# A helical minibinder against a Bacillus carrier domain

The target is a carrier domain-containing protein from Bacillus; the sequence used may be just one domain of it. The site is a largely helical surface with adjoining loops, where hydrophobic side chains sit among polar and charged ones.

Target sequence: MLAKRIEEFIKDEVFMEESIDTIPGDLDLITTGVLNSLSVMKLIGYVEGLKNVKFKEEEIVIDNFSSINKVVEFINKQ

Starting binder, 94 residues: PSELEKLLDELIEDVEELIEIVKKNPDFEEARKELRDGIVAIHNAAKIVGAEEEALKIIEKAKEVLKDDEEVVKELEEKEEVLKEIVEERKKQQ

Modelled complex:
């Protein structure tokens, strides 16, 4: 499932411990500080790999990466 | 500035801090990994926003503190070459 893949990627990049509970799909990953500048860039690159595309500057709207639900919604619109 | 430009600025600041950490602690493998990852991210963002000259400066600094790792240095030089070609092509159009 797409949402699960995004969650596992975030856990691998941010959390060392696999015992962390499920990340809520609506958790704001940016305002909570879960994602910093590097991890947001890694997430964008991961999504590019999933879609086999390279995003242009105007296509990168950071709010589209601010939660698992928003990333899934963004991907489904592509 | 665009959201990606703001993100790039923050990433450059973080990478400059990592460069100093690795310089003082050459055997800190996690910091070395994060530095390499940060350079990759800077390279990609700089190509998108047109900040290739700034990225080249940071990559040069990173190469100096990572110079003992031939494999990483080769990777960084490949990224530099891509950015240099973009900058040179832009100058030909001026």
């Amino acid at each position: 499932m797409l949402a699960k893949r995004i969650e596992e990627f975030i856990k691998d990049e941010v959390f060392m411990e696999e015992s962390i509970d499920t990340i809520p799909g609506d958790l704001d990953l940016i305002t909570t500080g879960v994602l910093n500048s590097l991890s947001v860039m890694k997430l964008i690159g991961y999504v590019e790999g999933l879609k086999n595309v390279k995003f242009k500057e105007e296509e990168i709207v950071i709010d589209n990466f601010s939660s698992i639900n928003k990333v899934v919604e963004f991907i489904n619109k592509q | 500035p665009s959201e990606l430009e703001k993100l790039l600025d923050e990433l450059i600041e973080d990478v400059e801090e990592l460069i100093e950490i690795v310089k003082k602690n050459p055997d800190f493998e996690e910091a070395r990994k994060e530095l390499r990852d940060g350079i990759v991210a800077i390279h990609n963002a700089a190509k998108i926003v047109g900040a290739e000259e700034e990225a080249l400066k940071i990559i040069e600094k990173a190469k100096e503190v990572l110079k003992d790792d031939e494999e990483v240095v080769k990777e960084l030089e490949e990224k530099e070459e891509v950015l240099k070609e973009i900058v040179e092509e832009r100058k030909k159009q001026q």

All structures and outcomes here come from computational prediction, and real binding may differ. Each mutant is built on, and compared with, the best design so far, called the template. Substitutions are always in the binder.

## The two helices facing target M41

We begin with E3I, L4F, L7Y and E34L together. Binder E3 hydrogen-bonds to the backbone of target I62, L4 touches target M41, L7 lies against target S37, V40 and M41, and E34 grazes target L38. Predicted affinity falls. The mutant cannot be placed reliably; the lost hydrogen bond or crowding by two aromatic rings could be responsible.

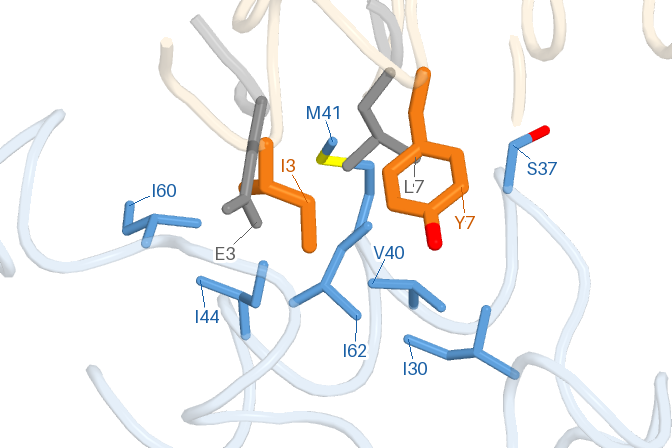
E3I and L7Y near target S37, V40, M41 and I62, with old side chains gray, new ones orange and target residues blue. Dashes in these pictures mark polar contacts in a single prediction; the discussion ignores those that don't recur across predictions.

A45R replaces a helix 2 alanine that only brushes target M41. The modelled interaction gets much stronger, and this becomes the template. The arginine lies along M41 and forms a salt bridge with target E48, so its aliphatic stem and charged tip probably both help. Helix 1 also gains contacts, including a hydrogen bond from binder D14 to target S37, while binder E10 loses its own.

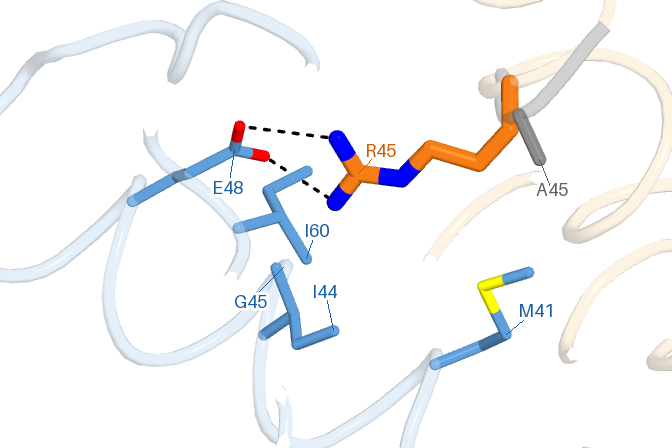
A45R with target M41, I44 and E48.

The next mutant combines E3K, L7Y, L8V and I48F. Binder E3 meets target V61 and I62, L7 and L8 both touch target M41, and I48 contacts target E57. Predicted affinity drops sharply. No dependable pose emerges, and although positions 3 and 7 have again changed, neither can be singled out.

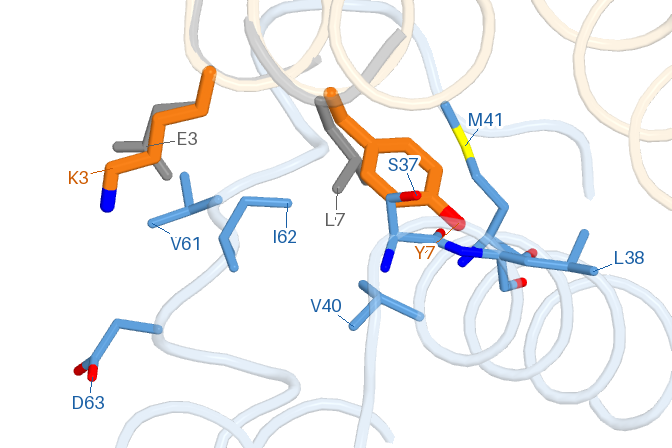
L7Y and E3K laid onto the template's pose, near target S37, M41 and I62.

I48K alone changes the isoleucine resting against target E57. It is predicted to destabilize the complex. The lysine only skims target residues K54 to E57, apparently giving up a packing contact without finding a salt bridge.

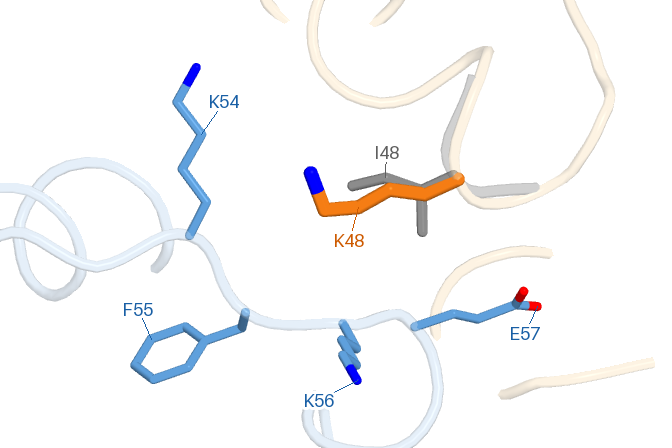
I48K beside target K54, F55, K56 and E57.

## Positions away from the target

I58V trims a helix 3 residue with no persistent target contact. Predicted affinity is essentially unchanged, and the template stays. The valine makes no lasting contact either.

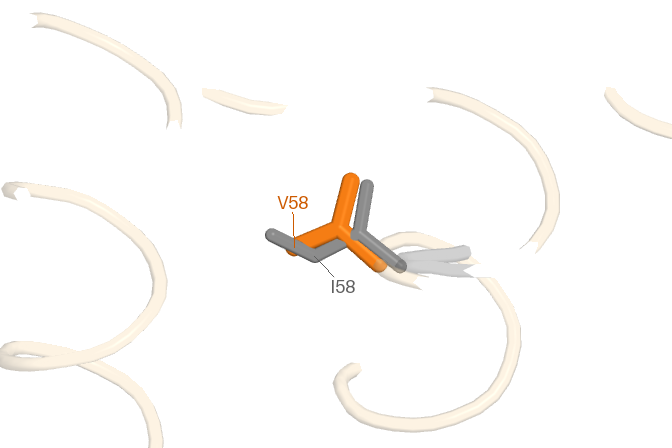
I58V, with no target residue close enough to draw.

I21Q and I39V alter two more isoleucines that lack regular contact with the target. The modelled interaction gets stronger, and both are carried forward. Neither new residue engages the target, so the contacts do not explain the gain.

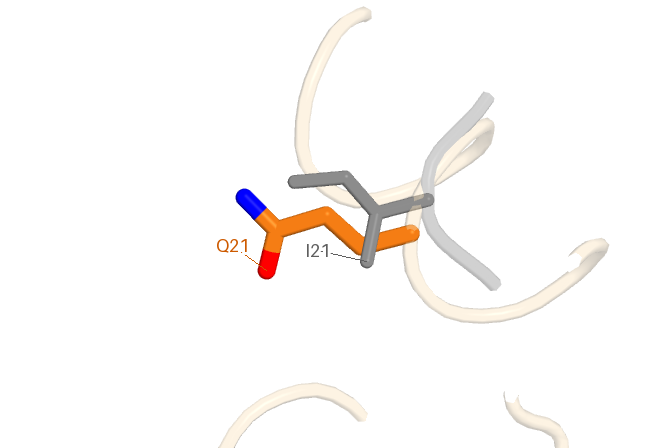
I21Q, with no target residue within drawing range.

## The polar rim and the binder's N-terminus

D14H is paired with I48K. Binder D14 hydrogen-bonds to target S37, while I48 now touches target K56 and E57. Predicted affinity holds level, and neither substitution is kept. The histidine loses the hydrogen bond, but the lysine donates one to the backbone of target F55, and binder L11 and E34 gain contacts. These changes may offset each other.

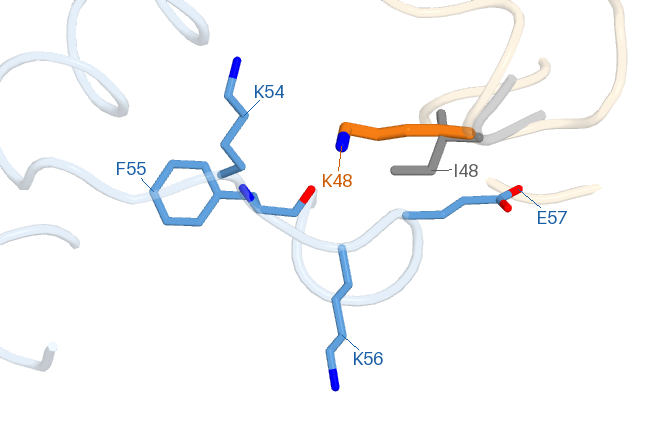
I48K with target K54, F55, K56 and E57.

L4Q and L7A change two neighbouring leucines on helix 1: L4 touches target M41, E57 and I60, and L7 covers target S37, V40 and M41. Together they are predicted to destabilize the complex severely. The binding pose becomes uncertain, plausibly because a polar amide and a methyl group cannot bury this hydrophobic patch.

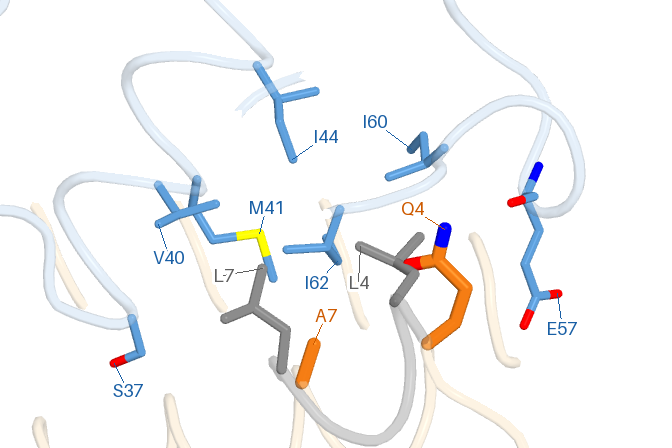
L7A and L4Q laid onto the template's pose, near target V40, M41 and I60.

E3V and R45T replace the glutamate bonded to the backbone of target I62 and the arginine paired with target E48. The modelled interaction gets far weaker. There is no trustworthy pose to inspect, but two polar links are removed at once, and both new residues are β-branched, which helices tend to dislike.

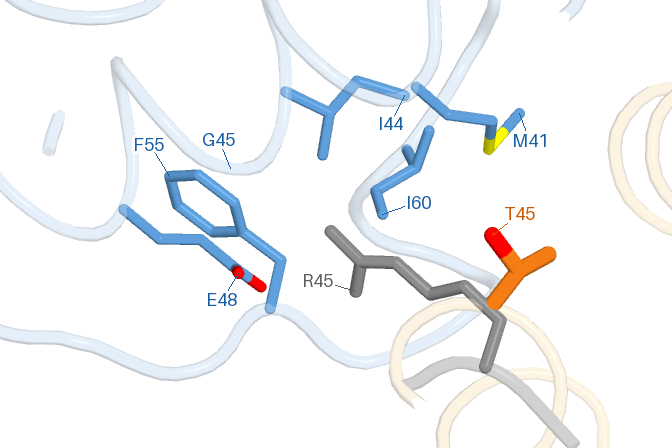
R45T near target M41, E48 and I60.

S2A removes just a hydroxyl, from the serine that touches and hydrogen-bonds to target E57. Predicted affinity falls steeply. The alanine keeps no stable contact, suggesting that this hydrogen bond helps secure the binder's N-terminus.

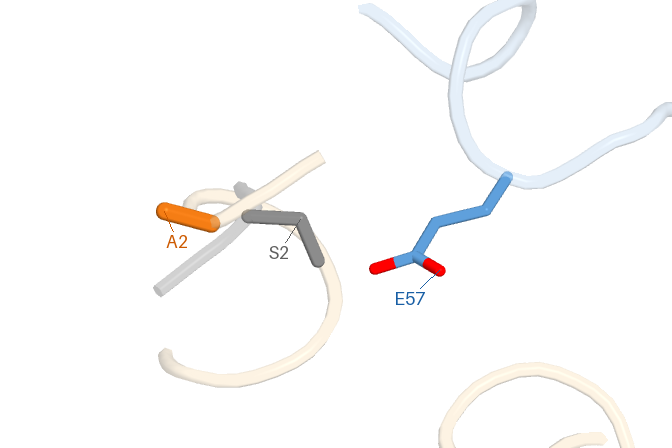
S2A beside target E57.

## Around target E48 and E57

E5A, E29K, R45A and I48K come together. Binder E5 sits near the like-charged target E57, E29 has no regular contact, R45 engages target M41 and E48, and I48 touches target K56 and E57. Predicted affinity rises, and all four enter the template.

Binder K48 now forms the salt bridge with target E48, hydrogen-bonds to the backbone of target F55 and lies against target I60. Binder A45 still touches target M41, and E5A removes a likely repulsion. In both earlier I48K mutants, R45 was present and the lysine made no such bridge, so perhaps the two cations compete for one carboxylate. No individual substitution can be credited, however.

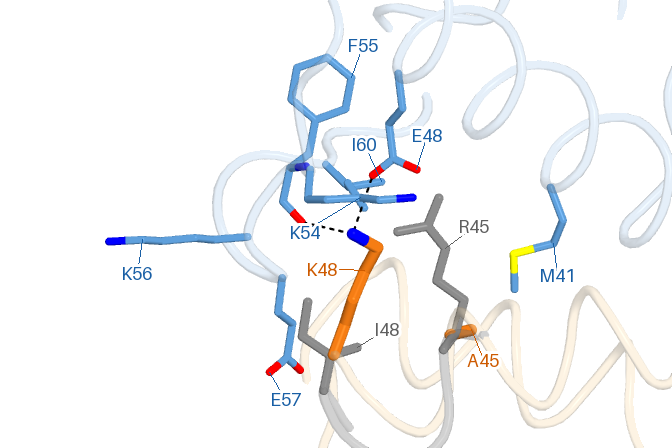
I48K and R45A with target M41, E48, F55 and I60.

L7A and K48G shorten the leucine over target S37, V40 and M41 and the lysine reaching target E48, F55 and I60. A large fall in predicted affinity follows. The model finds no convincing placement, probably because both helices lose contacts; glycine may also loosen helix 2.

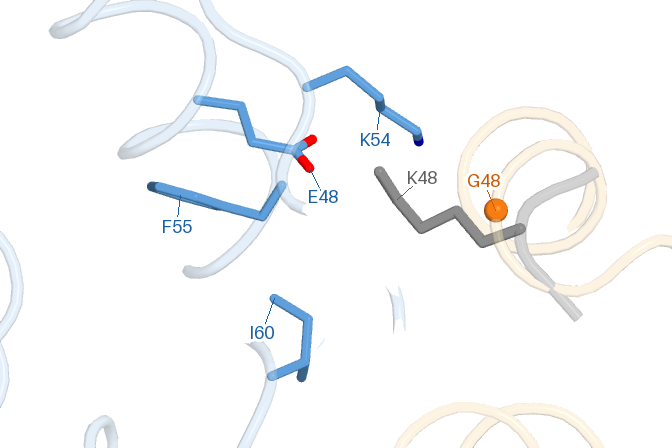
K48G near target E48, F55 and I60.

## The flank at target L38 and K42

Next come L11A, D14E, K33L and A41Y. Binder L11 touches target L38 and M41, D14 bonds to target S37, K33 sits near the like-charged target K42, and A41 touches target M41. The modelled interaction is about as strong as before, so the template stands. Binder E14 hydrogen-bonds to target N36 and the backbone of S37 and L38, and Y41 lies across target M41 and K42. However, binder D37 loses its salt bridge to target K42, and L4 leaves target M41, so gains and losses may cancel.

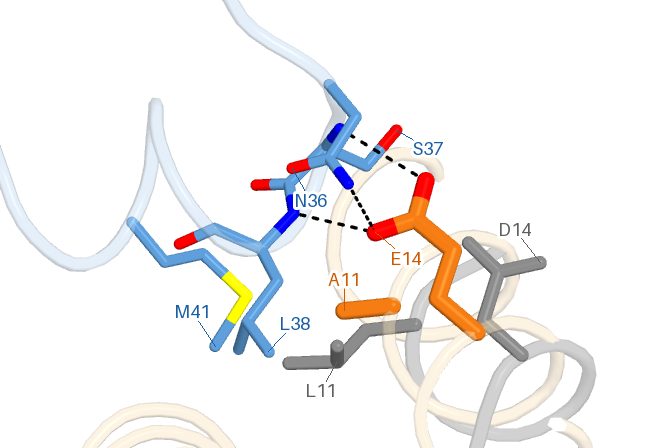
L11A and D14E with target N36, S37, L38 and M41.

E30V and L35T alter a glutamate that grazes target M16 and a leucine without sustained target contact. Predicted affinity hardly moves, and neither is retained. Neither new side chain engages the target, consistent with these positions being peripheral.

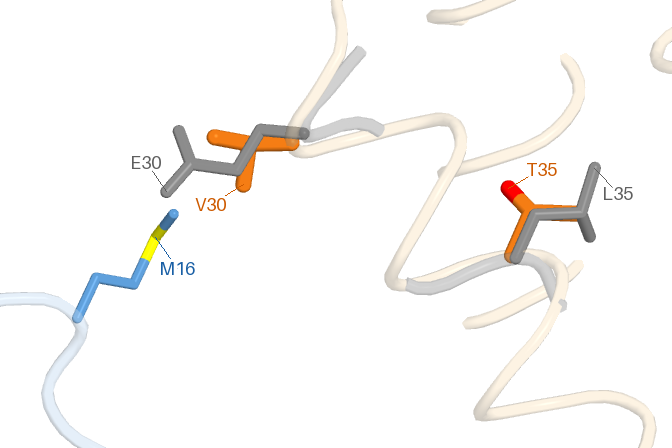
E30V and L35T, with target M16.

Another mutant carries L4T, D14E, K33F and D37N. Binder L4 contacts target M41, E57 and I60, D14 bonds to target S37, and both K33 and D37 lie by target K42, with D37 forming a salt bridge. The set is predicted to destabilize the complex greatly. Binder T4 trades its packing for a hydrogen bond to the backbone of target E57, E14 and N37 make only glancing contacts, and F33 reaches target M16. Since D14E and loss of that salt bridge were tolerated in an earlier combination, L4T is the likeliest cause, though it is not isolated.

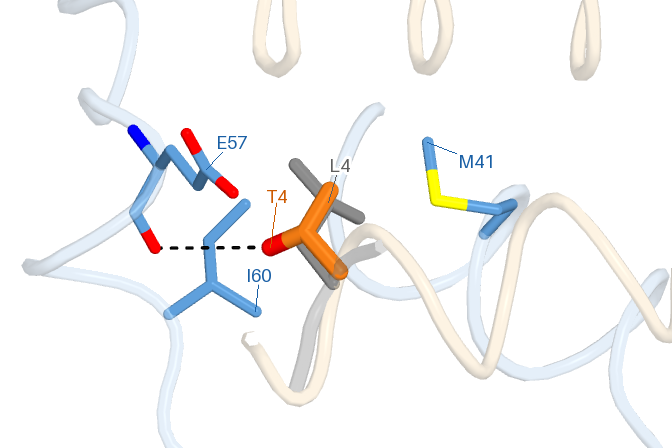
L4T with target M41, E57 and I60.

## The core and the backbone of target I62

L7M, E34D, A41S and A45L are combined. Binder L7 covers target S37, V40 and M41, E34 brushes target L38, and both alanines touch target M41. The modelled interaction weakens markedly. Binder M7 keeps the leucine's contacts and adds target I62, and L45 still meets target M41, but D34 and S41 make only faint contact. Binder L4 loses target M41 and D14 loses its hydrogen bond, hinting that the new shapes disturb how helix 1 sits.

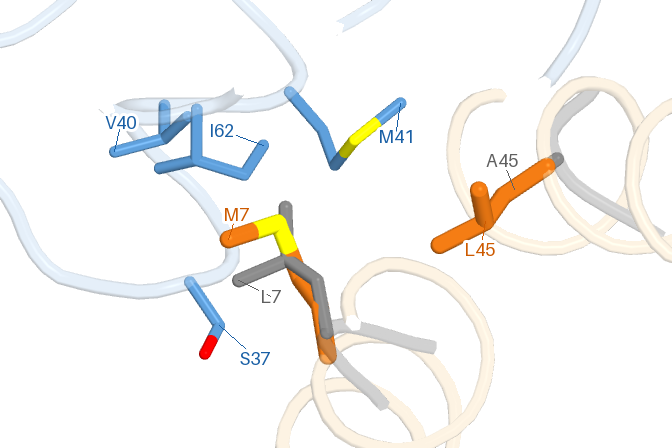
L7M and A45L with target S37, V40, M41 and I62.

E3K alone reverses the charge of the residue that touches target V61 and I62 and bonds to the I62 backbone. Predicted affinity falls a long way. The lysine merely grazes I62, and binder L11 loses target M41. Glutamate can accept a hydrogen bond from a backbone amide whereas lysine cannot, which would also fit the mutants containing E3I and E3V.

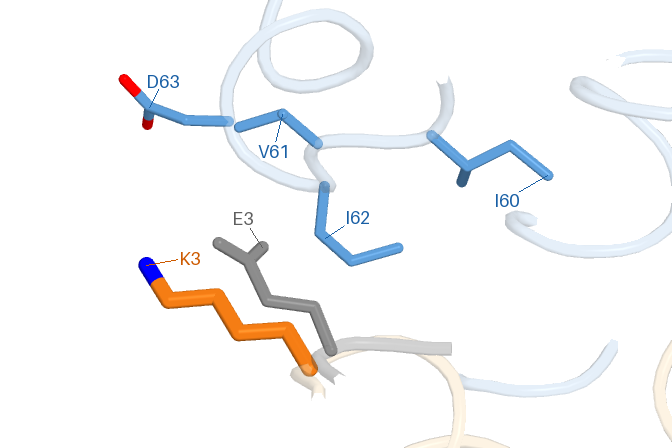
E3K beside target I60, V61, I62 and D63.

## What the target wants

The best design carries E5A, I21Q, E29K, I39V and I48K, with position 45 back to alanine. Its interface is confidently modelled, and its predicted affinity is far above that of the starting binder.

Final binder: PSELAKLLDELIEDVEELIEQVKKNPDFKEARKELRDGVVAIHNAAKKVGAEEEALKIIEKAKEVLKDDEEVVKELEEKEEVLKEIVEERKKQQ

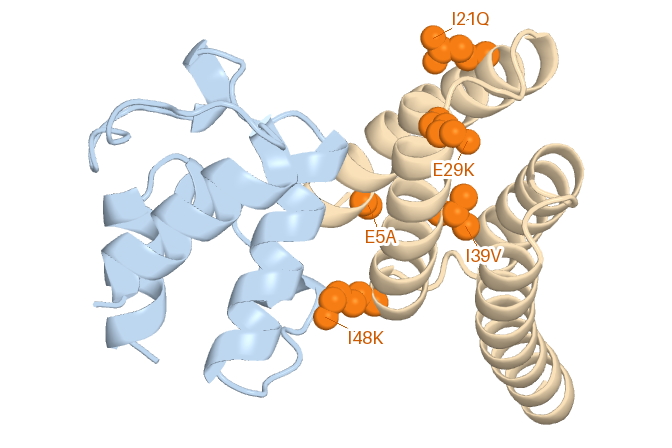
The final complex, with the target pale blue, the binder pale orange and side chains that differ from the start as orange spheres.

The predictions favor a hydrophobic cover over target V40, M41 and I60, built around binder L4 and L7, with L11, A41 and A45 also meeting M41. Every mutant that replaced either L4 or L7 lost predicted affinity, though always alongside other substitutions.

Around that core, they favor specific polar partners: a hydroxyl at binder position 2 for target E57, a carboxylate at position 3 for the backbone of target I62, and a long cation for target E48. That cation can be R45 or, with alanine at 45, K48. Binder D14 and D37, which meet target S37 and K42, appear more negotiable.

The changes to avoid, on these predictions, are removing the hydrogen-bonding groups at positions 2 and 3, putting small, polar or aromatic residues at 4 and 7, and adding K48 on its own while R45 is present.